A nanobody against a Shinella RelE/ParE family toxin

The target is a type II toxin-antitoxin system RelE/ParE family toxin from Shinella.

Target sequence: MGAFRFTESAETDVDTVISYTMATWGDAQADAYIGGLFHILELISENPSLGRARSELAEGLHSFPYREHLIFYLIHDDAILVVRVLAAKQGLKSSFFKR

Starting nanobody, numbered sequentially along the chain: QVQLQESGGGLVQAGGSLRLSCAASGNIKNLHVMGWYRQAPGKERELVASIIYVAYTNYADSVKGRFTISRDNAKNTVYLQMNSLKPEDTAVYYCAAGRLSGGDSGGLPPEDVDYWGQGTQVTVSS

Modelled complex:
């Protein structure tokens, strides 16, 4: 059974996603969006190979799309470590993924 | 500062039900994990149930199917509905709040909990 963990940066990203979705769609839609995010994380934790390898951005990095965002994670032991949750339209740089 | 206030504890016969409430006040915006822990005499404090935001829940094996955690963000309140209570459920129940980065899938170890309530006694008589 897999688990998911968050870095402090990823936690801050989740805070940003919550604030954005509440401001854009209101509380009910934000709750559903964030609930779906955690369901996707559970699915990824059970089969981490579902994500796309992103070695061009950082060693061992994977990404998985969720609606308007991309979930970035590393695979550690029996869990995934979520390192960033970024808007899908956002430009990507290797510096975003320094540990 | 954050304050957590539990209510709903008491004495109930085995097979009965109780609903615990925990009202949170203060700056709780970044405390995405809330949960209930319990401590029986002579035992260590253990996680009973946790919820991330309003949707993702975890339960101790001993309470699965009997207890339900829920969270009402509008009221800043988390609930624990306890059904089919057993004498083994007798304990002080503590509300807890913490950060998402503090645990695995929302399971915060007690040492990583940021805020605790004062506790409410639940006693289940046989």
């Amino acid at each position: 059974m897999g688990a998911f963990r968050f870095t402090e940066s990823a936690e801050t990203d989740v805070d940003t996603v919550i604030s954005y979705t509440m401001a854009t769609w209101g509380d009910a839609q934000a709750d559903a969006y964030i609930g779906g995010l955690f369901h996707i994380l559970e699915l990824i934790s059970e089969n981490p190979s579902l994500g796309r390898a992103r070695s061009e951005l950082a060693e061992g990095l994977h990404s998985f799309p969720y609606r308007e965002h991309l979930i970035f994670y590393l695979i550690h032991d029996d869990a995934i470590l979520v390192v960033r949750v970024l808007a899908a339209k956002q430009g990507l740089k290797s510096s975003f993924f320094k540990r | 500062q954050v304050q957590l206030q539990e209510s709903g504890g008491g004495l109930v016969q085995a097979g009965g039900s109780l609903r615990l409430s925990c009202a949170a006040s203060g700056n709780i915006k970044n405390l995405h994990v809330m949960g209930w822990y319990r401590q029986a005499p002579g035992k260590e404090r253990e996680l009973v149930a946790s919820i991330i935001y309003v949707a993702y829940t975890n339960y101790a094996d001993s309470v699965k199917g009997r207890f339900t955690i829920s969270r009402d963000n509008a009221k800043n309140t988390v609930y624990l509905q306890m059904n089919s209570l057993k004498p083994e459920d007798t304990a002080v129940y503590y509300c807890a709040a913490g950060r998402l980065s503090g645990g695995d899938s929302g399971g915060l170890p007690p040492e990583d909990v940021d805020y605790w309530g004062q506790g409410t006694q639940v006693t289940v008589s046989s």

Nothing here has been tested at the bench: every structure and every effect on binding is a model's prediction.

Mutant 1. We put glutamine in place of Tyr56, in the nanobody's CDR2, and the mutant ranks far worse than the starting design. The tyrosine lies against the target's Phe4, Phe38 and Glu42; with glutamine, the model cannot place the nanobody reliably. A flexible, polar side chain is probably a poor partner for those phenylalanine rings. The starting sequence remains our working design.

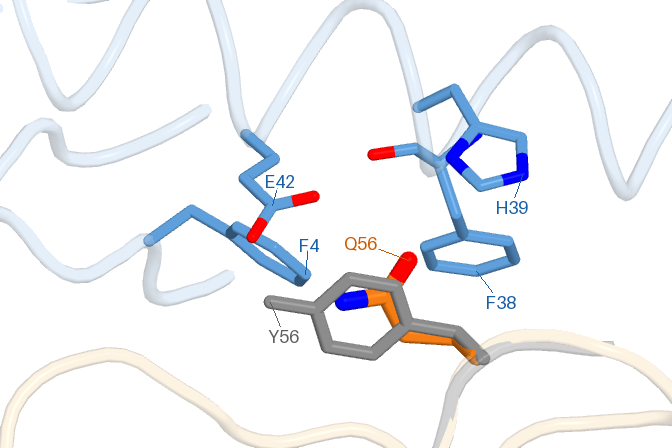
Glutamine in place of Tyr56, overlaid on the earlier pose near the target's Phe4, Phe38 and Glu42, with the old side chain gray, the new one orange and target residues blue. In every panel, a dashed line is a polar contact in that particular model; the text goes by what most predictions agree on, which may be fewer bonds.

Mutant 2. Isoleucine in place of Gly107, in CDR3, ranks better. Neither residue makes a lasting contact with the toxin, and the nanobody's Ser101 actually stops resting against the target's Glu8, so the contacts do not explain the gain. Replacing a glycine might make the loop less floppy, but that is conjecture. This mutant becomes the working design.

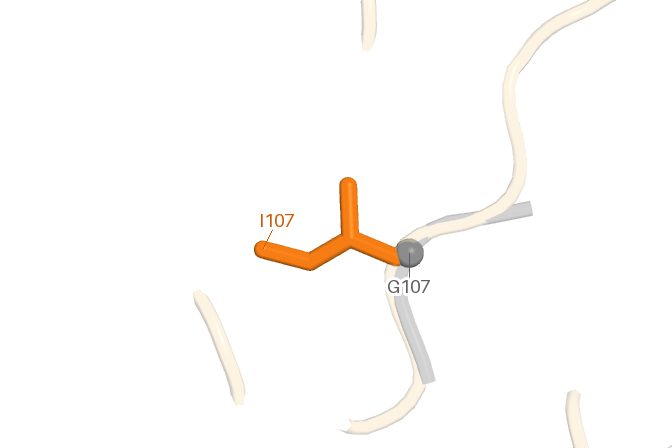
Isoleucine in place of Gly107, with no target residue near enough to draw.

Mutant 3. Now take tryptophan in place of Tyr53 in CDR2, with phenylalanine in place of Gly103 and asparagine in place of Asp104 in CDR3. The combination ranks far worse. Tryptophan keeps the tyrosine's contacts with the target's Ile18 and Ile34 and its hydrogen bond to Asp31, but no longer nestles against that aspartate. Phenylalanine, like the glycine, only grazes the target's Phe4 and Arg5, while neutral asparagine gives up a salt bridge to Arg5. Added bulk may be awkward here, though we cannot divide the blame. We keep none of these substitutions.

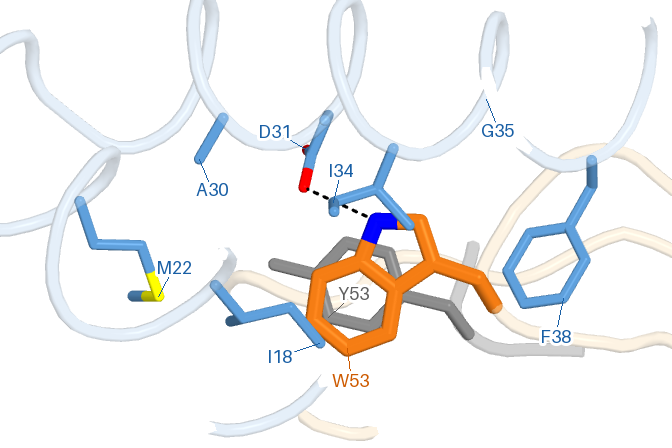
Tryptophan in place of Tyr53, among the target's Ile18, Asp31, Ile34 and Phe38.

Mutant 4. With valine in place of Ala55, in CDR2, the ranking is about the same. Alanine just brushes the target's Gly35, whereas the larger valine settles against Asp31, Ile34 and Gly35 on that helix. There seems to be room for a small branched side chain, but added contact does not automatically improve a design. The working design keeps its alanine.

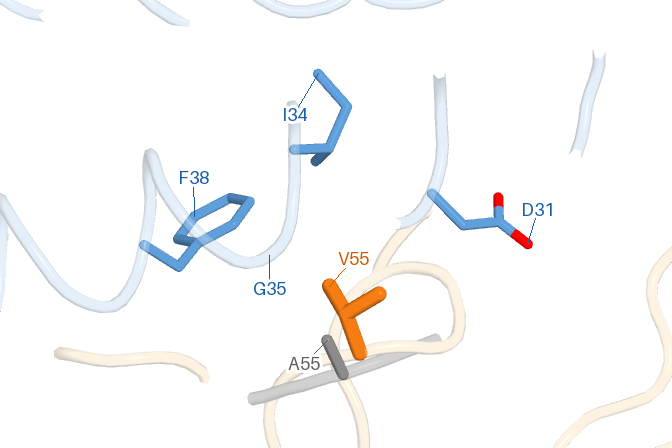
Valine in place of Ala55, beside the target's Asp31, Ile34 and Gly35.

Mutant 5. This mutant has arginine in place of His32 in CDR1, alanine in place of Ile52 in CDR2 and asparagine in place of Ser105 in CDR3, and it ranks worse. Arginine turns a hydrogen bond with the target's Asp15 into a salt bridge. Asparagine preserves the hydrogen bonds to the target's Phe4 backbone and adds contact with Ala3. Alanine still meets the target's Phe38 but cannot reach Phe4. Meanwhile the nanobody's Tyr53 shifts from Ile18 and Asp31 toward Val14 and Asp15. Lost hydrophobic bulk could outweigh the new charge pair, but no substitution is isolated, and we drop them all.

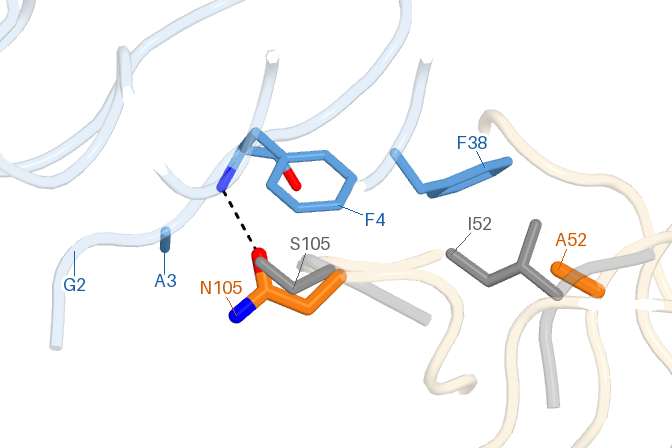
Asparagine in place of Ser105 and alanine in place of Ile52, near the target's Ala3, Phe4 and Phe38.

Mutant 6. Leucine in place of Tyr56, in CDR2, ranks worse. It still covers the target's Phe4 and Phe38 but loses Glu42, and the nanobody's Arg99 loses a salt bridge to the target's Glu11. Leucine does less harm than glutamine did, which suggests that hydrophobic contact does part of the job, while tyrosine's reach and polar tip supply the rest. Tyrosine stays.

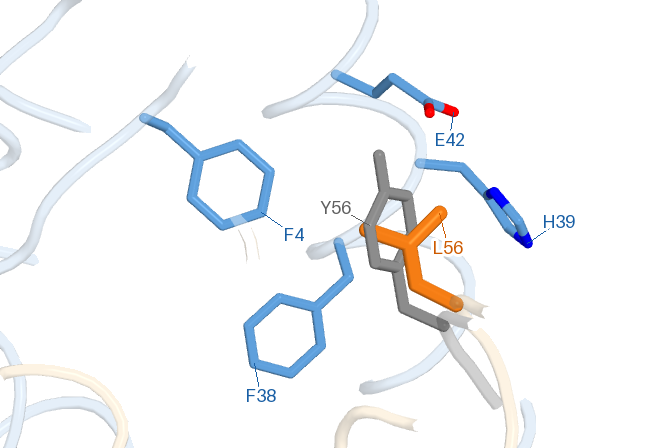
Leucine in place of Tyr56, facing the target's Phe4, Phe38 and Glu42.

Mutant 7. Here we have arginine in place of Lys29 in CDR1, and glutamate in place of both Asp104 and Ser105 in CDR3. The result ranks worse. Position 29 has no stable contact either way. Both glutamates touch the target's Ala3, and the hydrogen bonds from position 105 to the Phe4 backbone survive. Glu104 stays against the target's Arg5, yet the salt bridge is gone, so keeping a charge need not keep its pairing. Long acidic side chains may suit this strand poorly, though the substitutions cannot be separated. The working design stands.

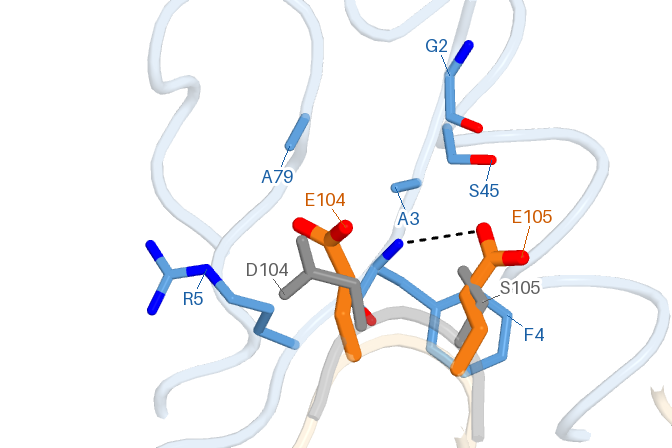
Glutamates in place of Asp104 and Ser105, alongside the target's Ala3, Phe4 and Arg5.

Mutant 8. Valine goes in place of Ile52 and Ala55 in CDR2 and in place of Asp104 in CDR3, and this mutant ranks better. Val52 holds the target's Phe38 but lets go of Phe4, and Val55 again meets Asp31, Ile34 and Gly35. Val104 lies against the target's Arg5 without a salt bridge, so that charge pair is evidently dispensable. The nanobody's Ser101 also regains the target's Glu8 and adds a backbone hydrogen bond to Glu11. Valine favors extended backbones, which may help beside a target strand. Since Val55 alone made little difference, the gain probably involves the other substitutions or the combination. All three enter the working design.

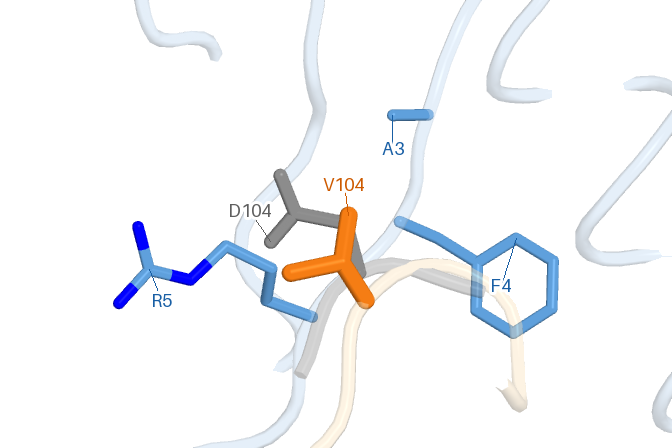
Valine in place of Asp104, next to the target's Ala3, Phe4 and Arg5.

Mutant 9. With asparagine in place of Tyr53, in CDR2, the design ranks worse. The hydrogen bond to the target's Asp31 survives, but the ring's contacts with Ile18 and Ile34 disappear, and the nanobody's Val55 loses Ile34 too. We can infer that the hydrogen bond is not enough, and that this patch also needs hydrophobic cover. We retain the tyrosine.

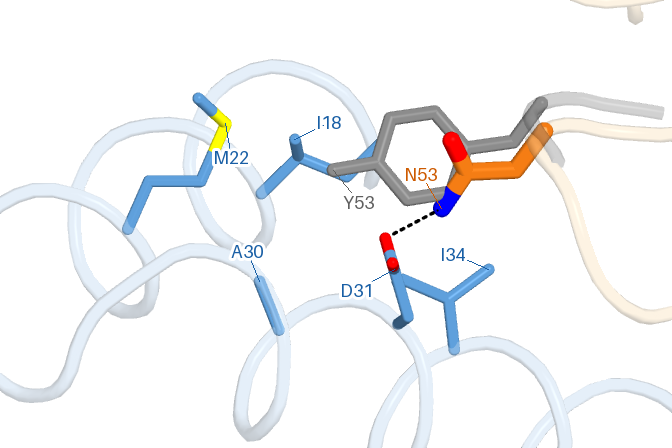
Asparagine in place of Tyr53, near the target's Ile18, Asp31 and Ile34.

Mutant 10. Next come tryptophan in place of Tyr56 in CDR2, and threonine in place of Ser101 and isoleucine in place of Gly106 in CDR3. Together they rank far worse, and no dependable complex emerges. In the working design, Tyr56 covers the target's Phe4 and Phe38 and hydrogen-bonds to Glu42, Ser101 hydrogen-bonds to Glu11, and Gly106 skims Phe4. Every replacement is larger, so crowding is plausible, but we cannot say where. None is carried forward.

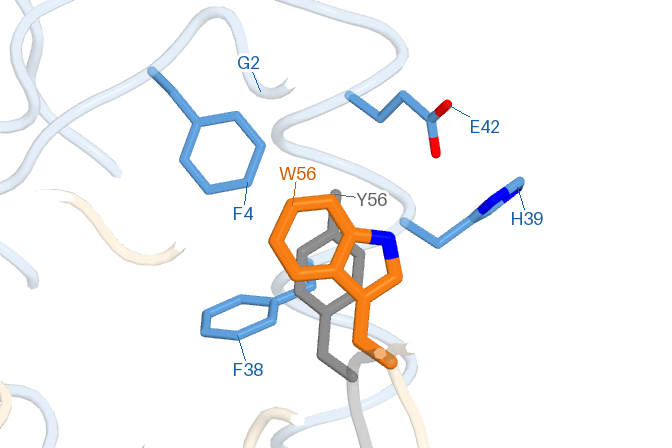
Tryptophan in place of Tyr56, with the target's Phe4, Phe38 and Glu42.

Mutant 11. Tyrosine in place of His32 in CDR1, with asparagine in place of Leu100 and glutamine in place of Ser105 in CDR3, ranks far worse. The model finds no trustworthy binding arrangement. His32 had bonded to the target's Asp15, and Ser105 to its Phe4 backbone. Leu100 had sat among the target's Phe6, Glu11, Val14 and Phe38, a largely hydrophobic setting that should suit asparagine badly. That makes it a reasonable suspect, though an unproven one. We discard the mutant.

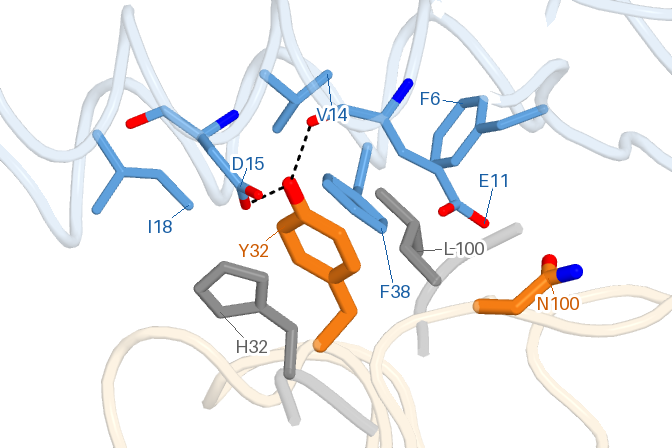
Tyrosine in place of His32 and asparagine in place of Leu100, near the target's Phe6, Glu11, Val14, Asp15 and Phe38.

Mutant 12. We put histidine in place of Asn30 in CDR1, and asparagine in place of Arg99 and lysine in place of Leu100 in CDR3. This ranks far worse, with the nanobody's position left uncertain. Asn30 is only at the fringe of the target's Glu11 and Asp15, but Arg99 forms a salt bridge with Glu11. Removing that charge while putting another into the leucine's hydrophobic site could be costly on both counts. The working design is unchanged.

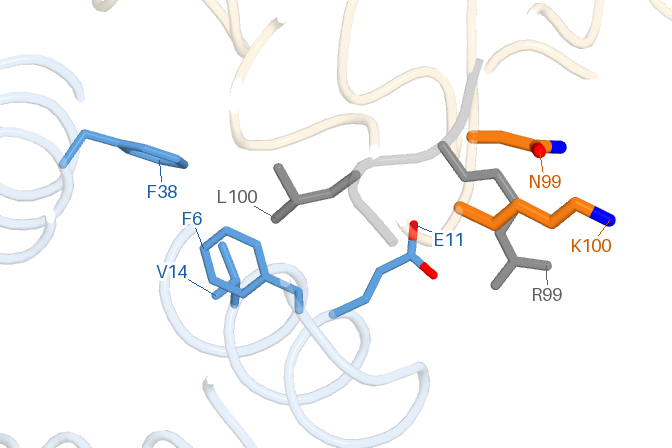
Lysine in place of Leu100 and asparagine in place of Arg99, overlaid on the earlier pose near the target's Phe6, Glu11, Val14 and Phe38.

Mutant 13. Methionine in place of Leu31, in CDR1, ranks about level with the working design. Neither side chain consistently touches the toxin, which probably explains why this hydrophobic exchange is tolerated. The nanobody's Ser101 loses its backbone hydrogen bond to the target's Glu11 at no evident cost. We stay with leucine.

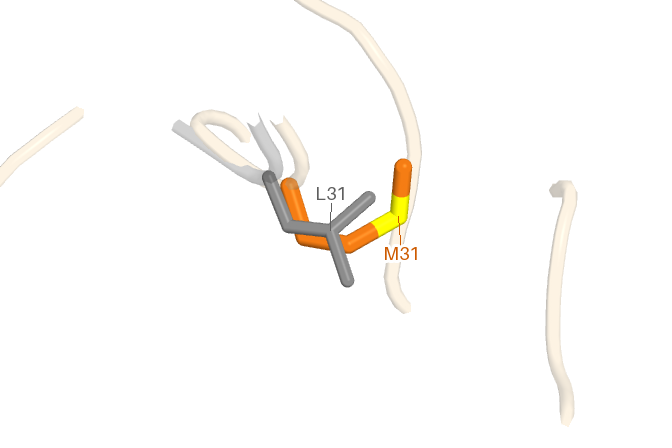
Methionine in place of Leu31, with no target residue close enough to show.

Mutant 14. Within CDR3, we put glycine in place of Ser101, asparagine in place of Gly103 and alanine in place of Ser105, and the design ranks far worse. Gly101 keeps a backbone hydrogen bond to the target's Glu11 but loses serine's side-chain bond and its fit against Glu8 and Glu11. Ala105 keeps the backbone pairing with the target's Phe4 but loses the side-chain bond there. Asn103 makes only glancing contact with the target's Phe4, Arg5 and Phe6, and the nanobody's Arg99 no longer lies snugly against Glu11. The serine hydroxyls may help anchor this loop, though neither is tested alone. We reject the set.

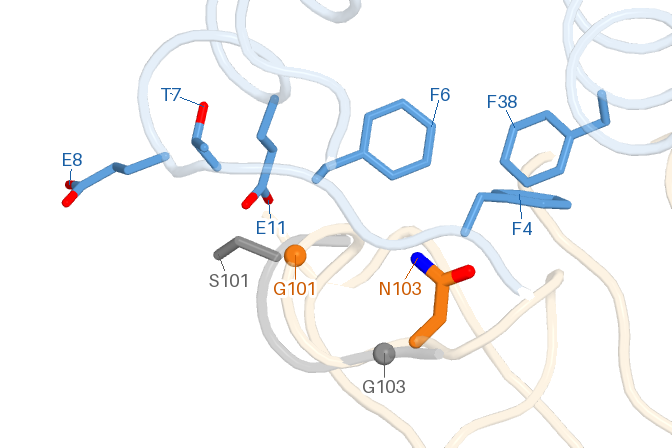
Glycine in place of Ser101 and asparagine in place of Gly103, near the target's Phe4, Phe6, Glu8 and Glu11.

Mutant 15. Still in CDR3, serine in place of Arg99, glutamate in place of Ser101 and isoleucine in place of Gly103 give a mutant that ranks far worse. Ser99 hardly reaches the target's Glu11, so the salt bridge goes. Glu101 touches the target's Thr7 and Glu8, bringing its negative charge close to Glu8 and Glu11. Ile103 gains the target's Phe6 and Phe38, but the nanobody's Tyr56 loses Phe4 and Leu100 loses its backbone bond to Glu11. Charge repulsion is a likely contributor, and we keep nothing from this mutant.

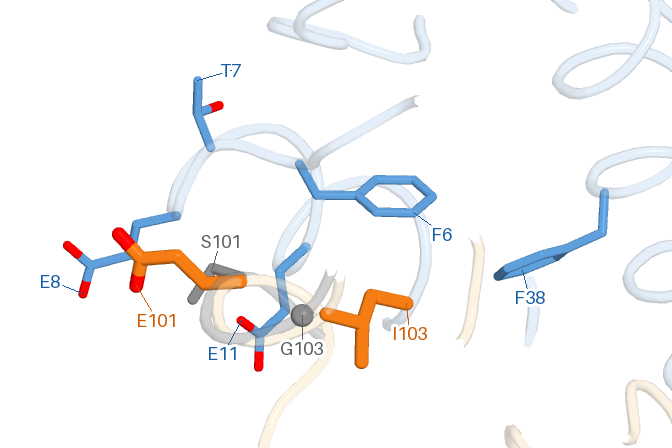
Glutamate in place of Ser101 and isoleucine in place of Gly103, near the target's Phe6, Glu8, Glu11 and Phe38.

Mutant 16. Consider tyrosine in place of Val55 in CDR2, with isoleucine in place of Val104 and tryptophan in place of Gly106 in CDR3. The combination ranks far worse. Tyr55 keeps the target's Asp31 but loses Ile34 and Gly35, while Ile104 rests on Arg5 as valine did. Trp106 reaches the target's Phe4 and Phe38, but the nanobody's Tyr56 loses Phe4, and Arg99 switches its salt bridge from Glu11 to Glu8. The large rings may be displacing useful contacts. The working design stays as it is.

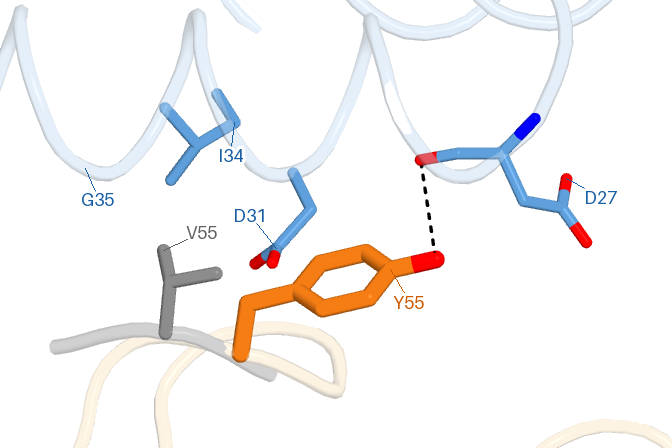
Tyrosine in place of Val55, beside the target's Asp31, Ile34 and Gly35.

Mutant 17. With phenylalanine in place of Tyr56 in CDR2, and histidine in place of Arg99 and serine in place of Gly106 in CDR3, the design ranks far worse and yields no reliable structure for the complex. Phenylalanine lacks the hydroxyl that bonds to the target's Glu42. Histidine, shorter and mostly neutral, is a poor stand-in for arginine opposite the target's Glu11, and serine adds a side chain near Phe4. Any of these could contribute, and none is adopted.

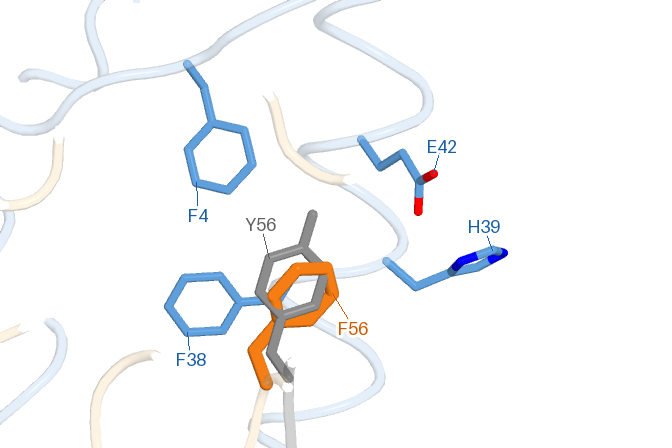
Phenylalanine in place of Tyr56, facing the target's Phe4, Phe38 and Glu42.

Mutant 18. Asparagine in place of His32, in CDR1, leaves the ranking essentially unchanged. It preserves the hydrogen bond to the target's Asp15, though it fits less closely against that residue. The nanobody's Val55 loses the target's Gly35, and Leu100 loses Val14. The histidine ring appears unnecessary, but with no gain we leave it in the working design.

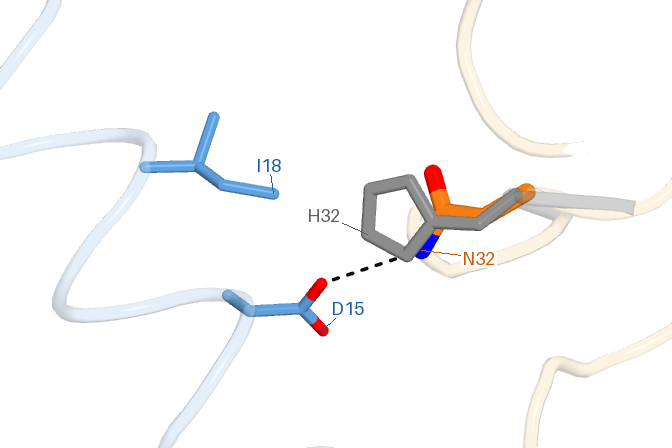
Asparagine in place of His32, near the target's Asp15 and Ile18.

Mutant 19. We put serine in place of His32 in CDR1, arginine in place of Val54 in CDR2 and alanine in place of Gly103 in CDR3, and the mutant ranks better. Where valine scarcely met the target's Asp31, arginine forms a salt bridge. Ser32 gives up the hydrogen bond to the target's Asp15, and the nanobody's Tyr53 now bonds to that aspartate, lying against Val14, Ile18 and Phe38. Ala103 stays at the margin of the target's Phe4 and Arg5, and the nanobody's Ser101 loses its backbone bond to Glu11. The salt bridge is an attractive explanation, but Arg54 is never tested alone. We carry all three forward.

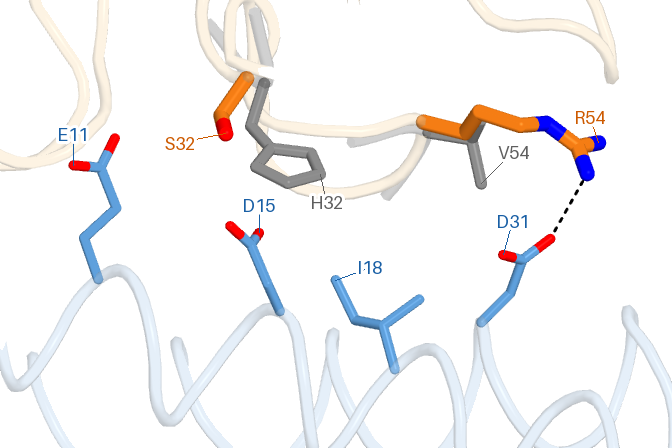
Serine in place of His32 and arginine in place of Val54, near the target's Glu11, Asp15, Ile18 and Asp31.

That last mutant is the best design overall. It ranks far better than the start, and its interface is predicted with confidence. Its substitutions are Ser32, Val52, Arg54, Val55, Ala103, Val104 and Ile107.

Final sequence: QVQLQESGGGLVQAGGSLRLSCAASGNIKNLSVMGWYRQAPGKERELVASIVYRVYTNYADSVKGRFTISRDNAKNTVYLQMNSLKPEDTAVYYCAAGRLSGAVSGILPPEDVDYWGQGTQVTVSS

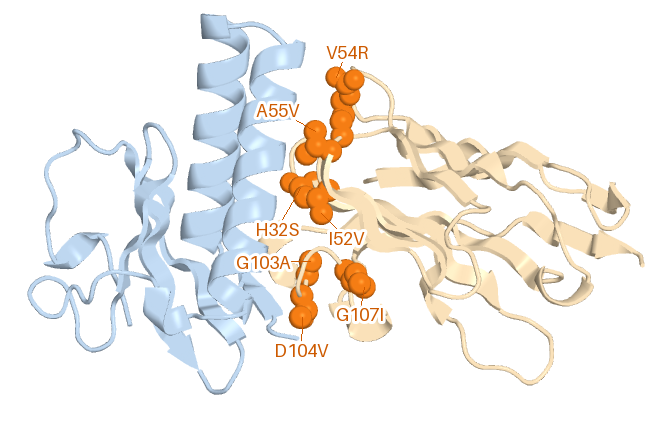
The whole final complex, with the target pale blue, the nanobody pale orange and the side chains that differ from the start as orange spheres.

So what does this target want? The predictions favor hydrophobic cover around its Phe38, with polar partners for the acidic residues nearby. On the nanobody, that means tyrosine at 56, spanning the target's Phe4, Phe38 and Glu42, and tyrosine at 53, covering Val14, Ile18 and Phe38. It means leucine at 100, against the target's Phe6 and Phe38, and compact hydrophobic residues at 52 and 55. Arg54 and Arg99 answer the target's Asp31 and Glu11, Ser101 and Ser105 supply hydrogen bonds to Glu11 and the Phe4 backbone, and valine suffices at 104 beside Arg5. The support is firmest for the two tyrosines, which were replaced singly; most other preferences are inferred from combinations.

The predictions argue against replacing either tyrosine, putting polar or charged side chains at 100, removing the positive charge at 99, placing an acid at 101 near the target's Glu8 and Glu11, or crowding positions 55, 103 and 106 with bulky side chains.